# Designing a minibinder against a YbaK domain protein

A proline sits between an alanine and a glycine in one loop of the target, offering its nonpolar ring as a surface for a binder to cover. The target is a YbaK/aminoacyl-tRNA synthetase-associated domain-containing protein from Pseudomonadota, and the binder is a 63-residue miniprotein. All structures and outcomes here are computed predictions, not measurements.

Target sequence: MDIMARLADWHITPPLIEHPPLHSCDDADRLLVDRPGTRLKNLFLRDNYGRKHALLLTPPNKQVDLKALSRQQGWSRLGFASAERLDRYLGVAPGHVSVLALVNDAQQQVELWLDEDLQDGDNFHCHPLRNTATVLLSRADLQRFTEQTGHTPVWLPVPSF

Starting binder: MTIAELVKKYYGKDVKSIKEGYKNGKKYRAIYDENGKLIFVEIFDDDDDYAYFYFSEEEFEKR

Predicted complex (target, then binder):
């Protein structure tokens, strides 16, 4: 499925920026620093048993305390998911993780967690399932997207170091 | 799905080699394309089922 075509079917037509592959927030700073909007870090997390998964969106500079987050959410120890789990649950490779990957989670097996520090953000920088482009997804469009995919966002304080 | 099949699917590249080892006590695999360029390093934390990634030789070497 072409993600931009799917978004258009849902009346979501965000600006799209093509660029060379971006692998880190530092790469994004070099290439996108003059663009408006809110940059994101996408963290695909699993519990210790590998039975529960969450996609956590945070500000890019936040150093997340996963142990504290586990206790806060009542989950067993959180960690980052492997390449195989990224493919299985989100249909993306390492380096391609985006909130837009929730389009691939038809059974809502992944919880969506939004850092409360993003509450005033808008025009979120999201990869359209490839690391050679970025869309500027408005807050209203993010809400429409998650409604269409069936992922009720959980806004939460994200503990940090 | 094998890691080579995953790389072909998402990056459109053939895997020429996979280098495995340990760095700072953690298992890793580094995946290289047909031109010998690094695609990513997957580093396994704790139980081989947790992973994190580097996307350049420079970043991995700084560890």
């Amino acid at each position: 499925m072409d993600i931009m075509a799917r978004l258009a079917d849902w009346h979501i037509t965000p600006p799209l920026i093509e660029h060379p592959p971006l692998h880190s927030c530092d790469d994004a700073d070099r290439l996108l620093v003059d663009r408006p909007g809110t940059r994101l870090k996408n963290l695909f997390l699993r519990d210790n048993y590998g039975r529960k998964h969450a996609l956590l969106l945070t500000p890019p500079n936040k150093q997340v305390d996963l142990k504290a987050l586990s206790r806060q959410q009542g989950w067993s120890r959180l960690g980052f998911a492997s390449a195989e789990r990224l493919d299985r649950y989100l249909g993306v490779a390492p380096g391609h993780v985006s909130v837009l990957a929730l389009v691939n989670d038809a059974q809502q097996q992944v919880e969506l967690w939004l850092d409360e520090d993003l509450q005033d953000g808008d025009n979120f920088h999201c990869h359209p399932l490839r690391n050679t482009a970025t869309v500027l997804l408005s807050r209203a469009d993010l809400q429409r997207f998650t409604e269409q995919t069936g992922h009720t966002p959980v806004w939460l304080p994200v503990p940090s170091f | 799905m094998t890691i080579a099949e995953l790389v072909k699917k998402y990056y459109g590249k053939d895997v020429k080699s996979i280098k495995e080892g340990y760095k700072n006590g953690k298992k890793y695999r580094a995946i290289y394309d047909e031109n010998g360029k690094l695609i990513f390093v997957e580093i396994f934390d704790d139980d081989d089922d947790y992973a994190y990634f580097y996307f350049s030789e420079e970043e991995f070497e700084k560890r």

The proline is target Pro94, and aromatic side chains of the starting binder gather around it. The binder's first helix reaches target Asp87, its fourth strand meets target Phe80, and an acidic binder loop faces target Arg46, Arg77 and Arg85.

Each mutant is made from the parent, the best design so far, and compared with it. Every mutation is in the binder.

## 1. Phe40Asn

What happens when Phe40, on strand 3, becomes asparagine?

Result: The mutant ranks worse and is set aside. Binder Phe40 rests against target Pro94, whereas with asparagine no reliable complex is predicted. A small polar amide is probably a poor replacement for an aromatic face over the proline ring.

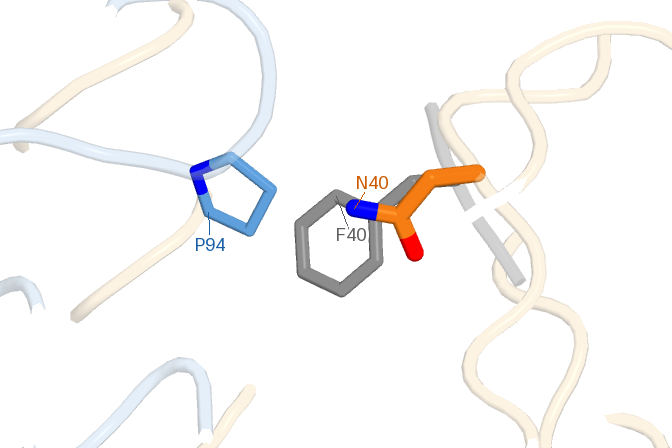
Phe40Asn beside target Pro94, with the old side chain in gray, the new one in orange and the target in blue. Dashes in these pictures mark polar contacts in a single prediction; some don't hold up in repeat predictions, and the text doesn't count them.

## 2. Glu42Tyr

How does tyrosine fare in place of Glu42, on the same strand?

Result: It ranks far worse, so the parent stays. The glutamate hydrogen-bonds to the backbone of target Ala83, and the mutant cannot be placed on the target with confidence. A bulky, uncharged ring may fit badly where a carboxylate meets the backbone.

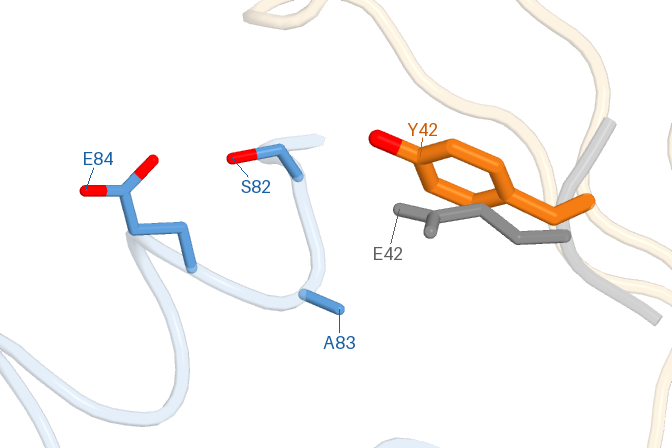
Glu42Tyr with target Ser82, Ala83 and Glu84.

## 3. Tyr50Phe

What follows from removing the hydroxyl of Tyr50, in the loop before strand 4?

Result: The ranking is about the same, and the parent is kept. The tyrosine lies against target Arg46, Arg77, Leu78 and Gly79, with hydrogen bonds to Asn48 and the Arg77 backbone. Phenylalanine gives up both bonds but keeps the packing and extends it to target Asp47 and Asn48. The ring appears to matter more than the hydroxyl.

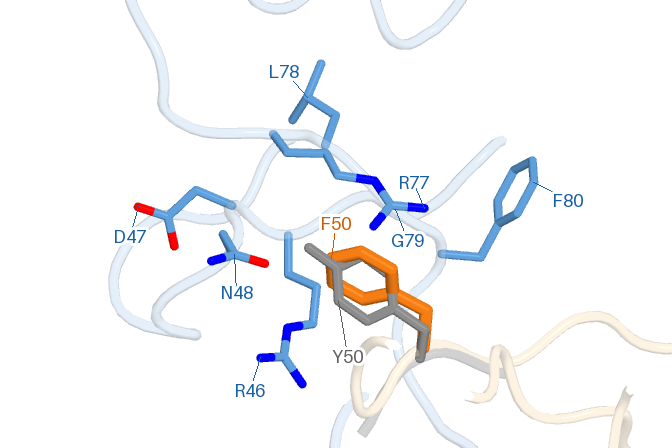
Tyr50Phe among target Arg46, Asp47, Asn48 and Arg77 to Phe80.

## 4. Tyr50Leu

And what if Tyr50 becomes leucine?

Result: This mutant ranks worse and is dropped. Leucine loses the tyrosine's contacts with target Arg46, Asn48 and Arg77 to Gly79, and settles against Phe80 instead. Being hydrophobic seems insufficient here, perhaps because a short, branched side chain cannot span the surface that a flat ring covers.

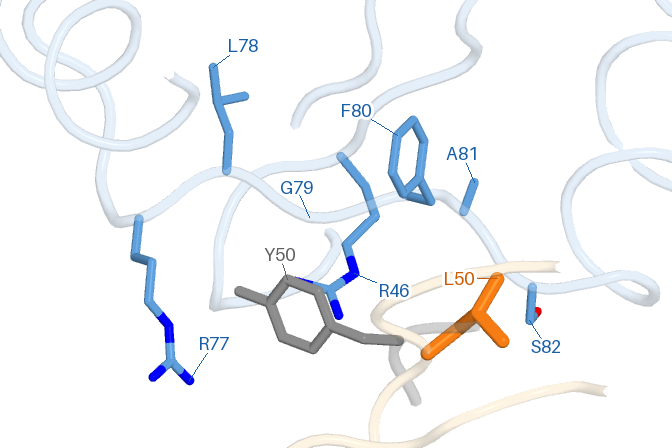
Tyr50Leu with target Arg46 and Arg77 to Ser82.

## 5. Tyr10Leu, Asp46Tyr, Asp49Tyr and Tyr50Gln

What do one mutation in helix 1 and three in the acidic loop do together?

Result: The combination ranks far worse, and none of it is kept. In the parent, Tyr10 covers target Asp87 and Gly91 to Ala93, hydrogen-bonding to Asp87 and the Gly91 backbone. Binder Asp46 forms a salt bridge with target Arg77, and binder Asp49 with Arg46 and Arg85. The mutant removes both charges and the rings at 10 and 50, and has no dependable binding pose. No single mutation can be blamed.

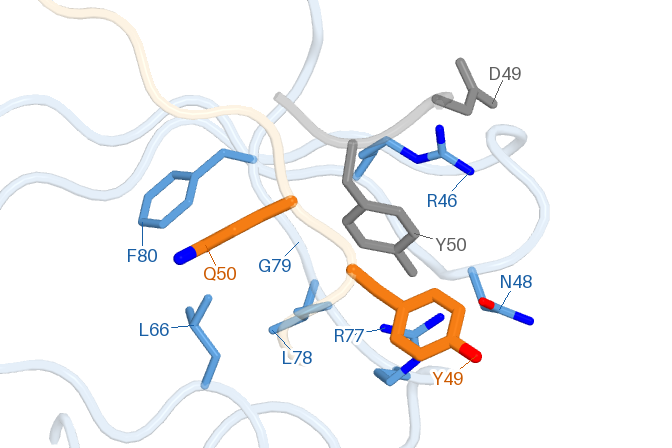
Tyr50Gln and Asp49Tyr, laid onto the parent's pose, near target Arg46, Asn48 and Arg77 to Phe80.

## 6. Glu42Asp

What is the effect of shortening Glu42 by one carbon?

Result: Little changes in the ranking, and the parent stands. Aspartate no longer makes the hydrogen bond to the backbone of target Ala83, and it lies near the like charge of Glu84. Both changes look unfavorable, so the contacts do not explain the even outcome. That hydrogen bond seems dispensable.

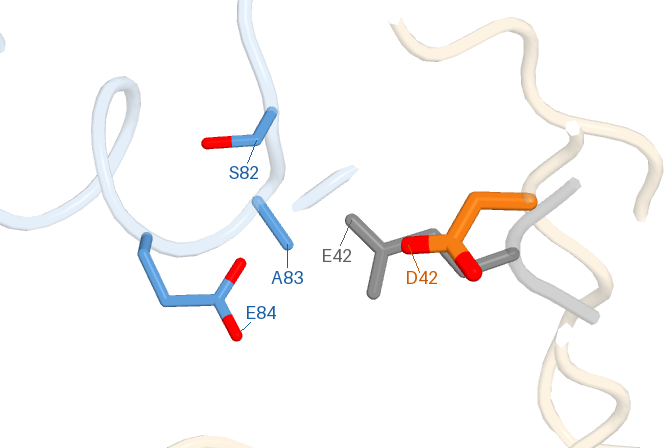
Glu42Asp next to target Ser82, Ala83 and Glu84.

## 7. Lys9Met

How does the binder respond when Lys9, in helix 1, becomes methionine?

Result: It ranks far worse, and lysine is retained. Lys9 forms a salt bridge with target Asp87, while the mutant yields no trustworthy complex. Methionine is similarly long and flexible but neutral, which suggests that the positive charge is what counts.

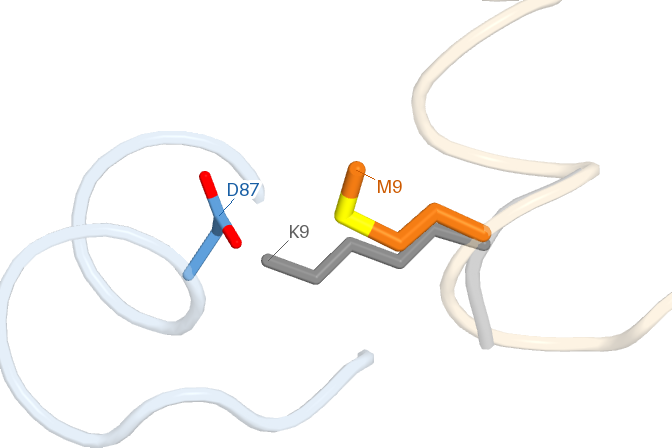
Lys9Met, laid onto the parent's pose, opposite target Asp87.

## 8. Glu42Met

What does methionine do at position 42?

Result: The mutant ranks worse than the parent and is discarded. The hydrogen bond to target Ala83 goes, and methionine finds no lasting contact. Binder Ala51 also loses its packing on target Ser82, which gains a hydrogen bond from binder Asp49. Since aspartate is tolerated without the Ala83 bond, this position may prefer a modestly sized acid to a larger, more hydrophobic group.

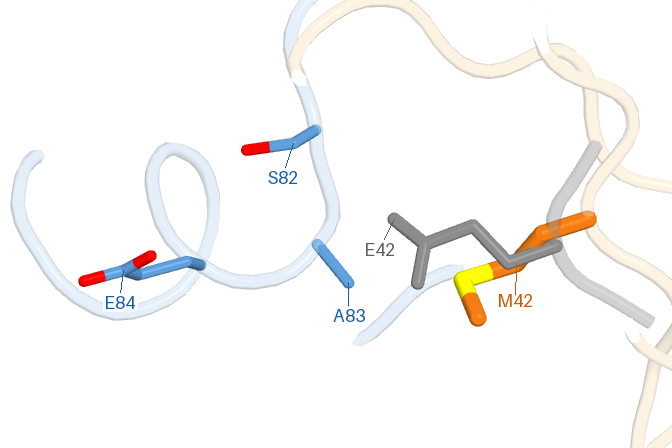
Glu42Met alongside target Ser82, Ala83 and Glu84.

## 9. Ala51Trp

What comes of replacing Ala51, on strand 4, with tryptophan?

Result: A worse ranking leaves the parent in place. Alanine touches target Ser82 and makes a backbone-to-backbone hydrogen bond with Phe80. Tryptophan keeps only the Ser82 contact. Binder Glu42 loses its bond to Ala83, and Tyr50 gains contact with Phe80 while losing its Arg46 packing and Arg77 hydrogen bond. The large indole probably forces the two backbones out of alignment.

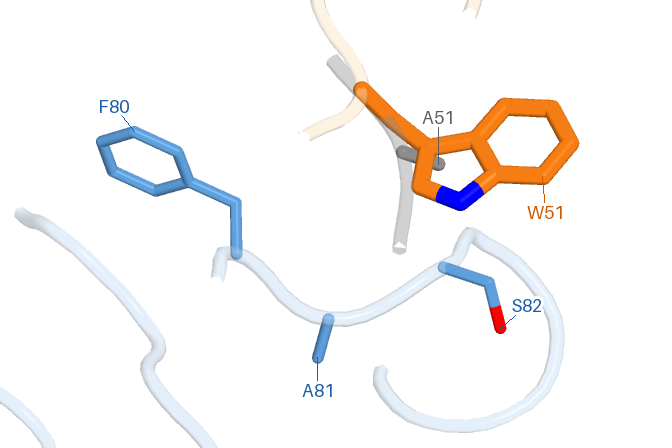
Ala51Trp against target Phe80, Ala81 and Ser82.

## 10. Glu42Asp, Tyr50Trp, Phe55Tyr and Glu59Arg

How do these four mutations, spread from strand 3 to helix 2, fare as a set?

Result: Together they rank worse, so all are left behind. Asp42 only grazes target Ala83, and Trp50 trades the tyrosine's broad contact for a light touch on Phe80 and Ala81. Tyr55 keeps Pro94 and Gly95 and bonds to the Gly95 backbone, but loses His23. Arg59 loses the glutamate's faint contact with Ser24, and binder Ala51 comes away from Ser82. Poor seating of the tryptophan is a plausible cause, though it is not tested alone.

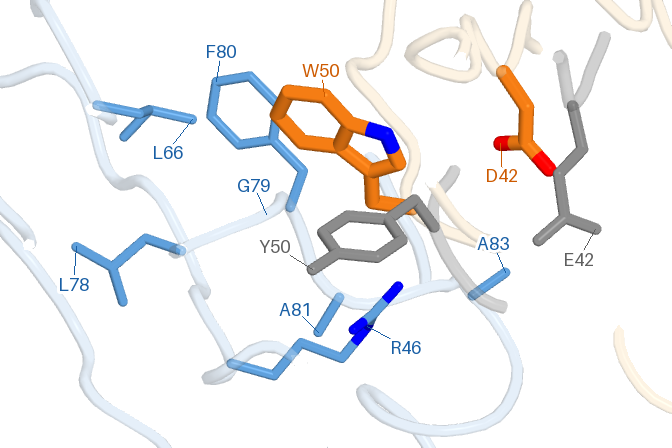
Tyr50Trp and Glu42Asp with target Arg46, Leu78 to Ala81 and Ala83.

## 11. Phe55Ile

What happens if Phe55, in the loop after strand 4, becomes isoleucine?

Result: Isoleucine ranks worse and is not adopted. Phenylalanine lies against target His23, Pro94 and Gly95, and isoleucine keeps all but the proline. Binder Tyr50 also loses its packing on Arg77, and Ala51 on Ser82. The shorter side chain seems unable to cover Pro94, which may loosen the neighboring strand.

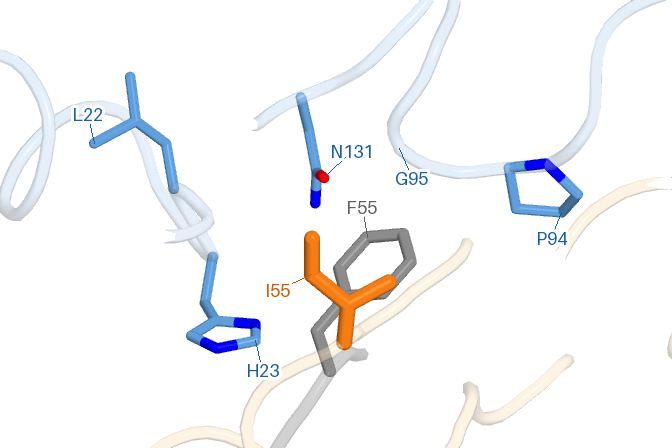
Phe55Ile near target His23, Pro94 and Gly95.

## 12. Phe55Tyr

And if Phe55 becomes tyrosine?

Result: The mutant ranks roughly level with the parent, which is retained. Tyrosine preserves the packing on target His23, Pro94 and Gly95 and adds a hydrogen bond to the Gly95 backbone. The bond brings no clear predicted gain, perhaps because it merely replaces one with water.

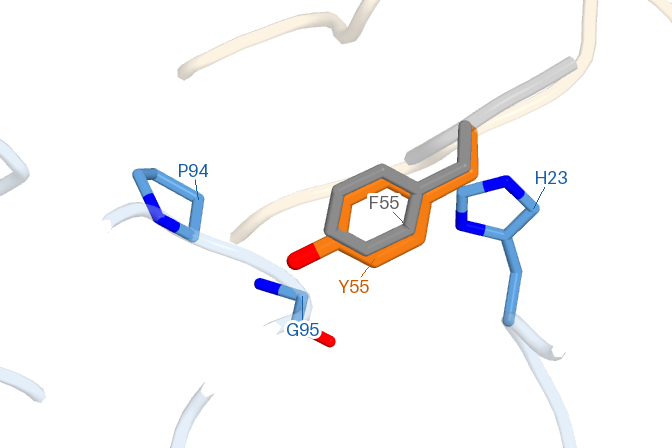
Phe55Tyr with target His23, Pro94 and Gly95.

## 13. Leu6Met, Lys9Arg, Phe53Pro and Phe55Trp

What is the outcome of two mutations in helix 1 and two in or just after strand 4?

Result: The mutant ranks far worse and goes no further. In the parent, Leu6 touches target Ala83, Lys9 pairs with Asp87, and Phe53 and Phe55 both meet Pro94. Phe53 also covers Ser82, Ala83 and Leu86. No convincing pose remains after the mutations. Proline removes that ring and tends to disrupt strands, making it a suspect, but the four effects cannot be separated.

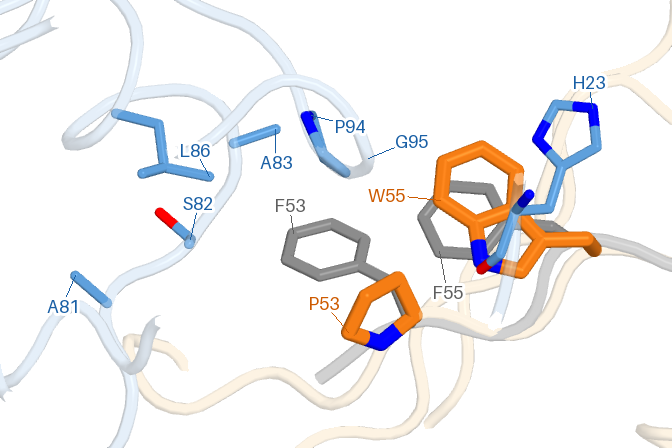
Phe55Trp and Phe53Pro with target His23, Ala81 to Ala83, Leu86, Pro94 and Gly95.

## 14. Glu59Gln

What does neutralizing Glu59, in helix 2, do?

Result: It ranks about the same, leaving the parent unchanged. Both side chains just brush target Ser24, so the charge probably matters little at this edge of the interface.

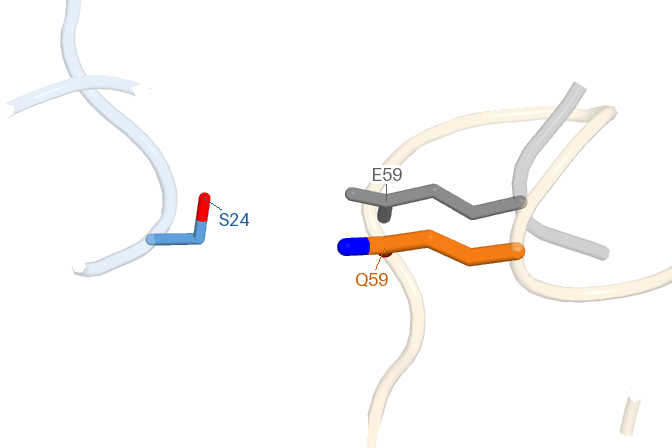
Glu59Gln beside target Ser24.

## 15. Tyr10Phe, Tyr11Val, Glu42Tyr and Ala51Asp

How does the design fare with both helix 1 tyrosines and two strand residues replaced?

Result: Its ranking is far worse, and the parent carries on. The predicted complex is too uncertain to read contacts from. Phe10 lacks the hydroxyl for bonding to target Asp87 and Gly91. Val11 replaces a tyrosine that covers Ala93 and His96 and bonds to the Pro94 backbone, while Asp51 brings a charge to the position beside Phe80 and Ser82. Glu42Tyr ranks far worse alone, so little can be concluded about the other three.

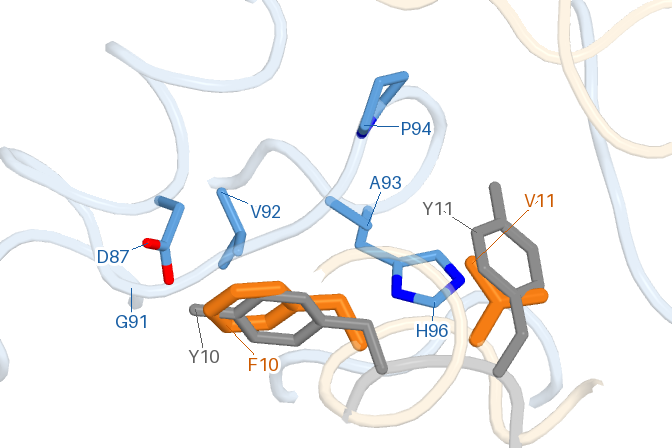
Tyr10Phe and Tyr11Val, laid onto the parent's pose, with target Asp87, Gly91 to Pro94 and His96.

## 16. Asp47Pro

What happens when binder Asp47, in the acidic loop, becomes proline?

Result: The mutant ranks better and becomes the parent. The aspartate has no persistent contact with the target, while proline lightly touches Asn48 and Arg77. Next door, binder Asp46 gains a backbone hydrogen bond to target Arg77. Proline restricts backbone rotation, so it may hold the loop in a shape that suits this surface.

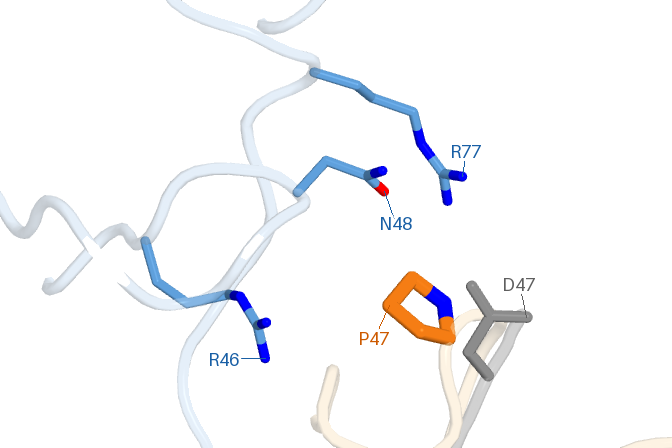
Binder Asp47Pro near target Arg46, Asn48 and Arg77.

## 17. Ile31Val, Tyr50Phe, Tyr52Arg and Arg63Gln

What do these four mutations do on the parent that carries Pro47?

Result: They rank better as a group, and all four are carried forward. Phe50 keeps the packing on target Arg46, Asn48 and Arg77 to Gly79, without the tyrosine's hydrogen bonds. Arg52, on strand 4, gains a slight touch on Phe80. Position 31 on strand 2 and position 63 at the chain's end make no stable target contact before or after. Tyr50Phe alone is neutral on the starting design, and these contacts do not reveal the source of the gain.

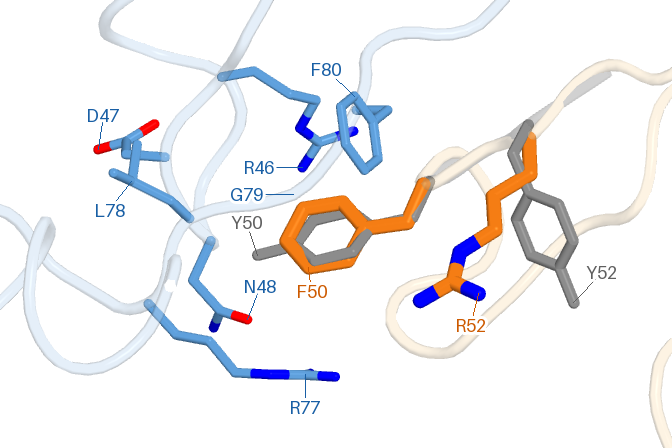
Tyr50Phe and Tyr52Arg with target Arg46 to Asn48 and Arg77 to Phe80.

## The final design

The best design combines Ile31Val, Asp47Pro, Tyr50Phe, Tyr52Arg and Arg63Gln. It ranks far better than the starting binder, and its interface is predicted with confidence.

Final binder: MTIAELVKKYYGKDVKSIKEGYKNGKKYRAVYDENGKLIFVEIFDDPDDFARFYFSEEEFEKQ

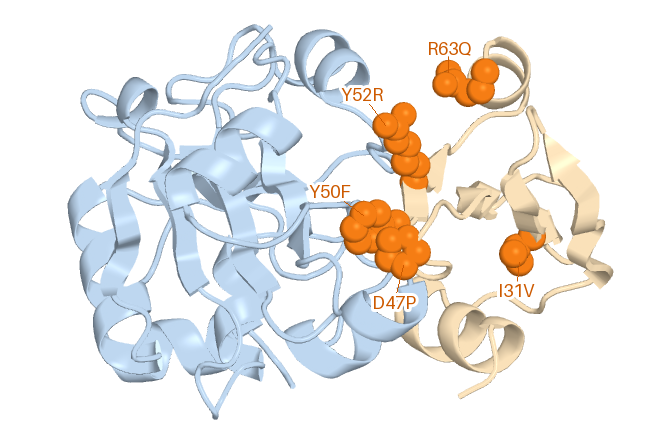
The final complex, with the target in pale blue, the binder in pale orange and side chains that differ from the start as orange spheres.

## What does this target want from a binder?

The predictions favor aromatic cover over target Pro94. Binder Phe40, Phe53 and Phe55 provide it, and tyrosine serves about equally well at 55. Tyr10 and Tyr11 add packing and hydrogen bonds along the same target loop, although they and Phe53 are never mutated alone.

They also favor complementary charges: binder Lys9 opposite target Asp87, and binder Asp49 opposite target Arg46 and Arg85, the latter inferred mainly from its modelled salt bridges. Position 50 suits phenylalanine or tyrosine, lying across target Arg46 and Arg77 to Gly79. A proline at binder position 47 appears to help shape that loop. Where the binder approaches target Phe80 to Ala83, the preferred residues are a small alanine at 51 and either acid at 42.

The predictions disfavor removing the charge at 9, exchanging the rings at 40, 50 or 55 for smaller nonaromatic side chains, and placing large hydrophobic groups at 42 or 51. At this site, ring packing and a well-fitted backbone appear to count for more than an extra hydroxyl at 50 or 55.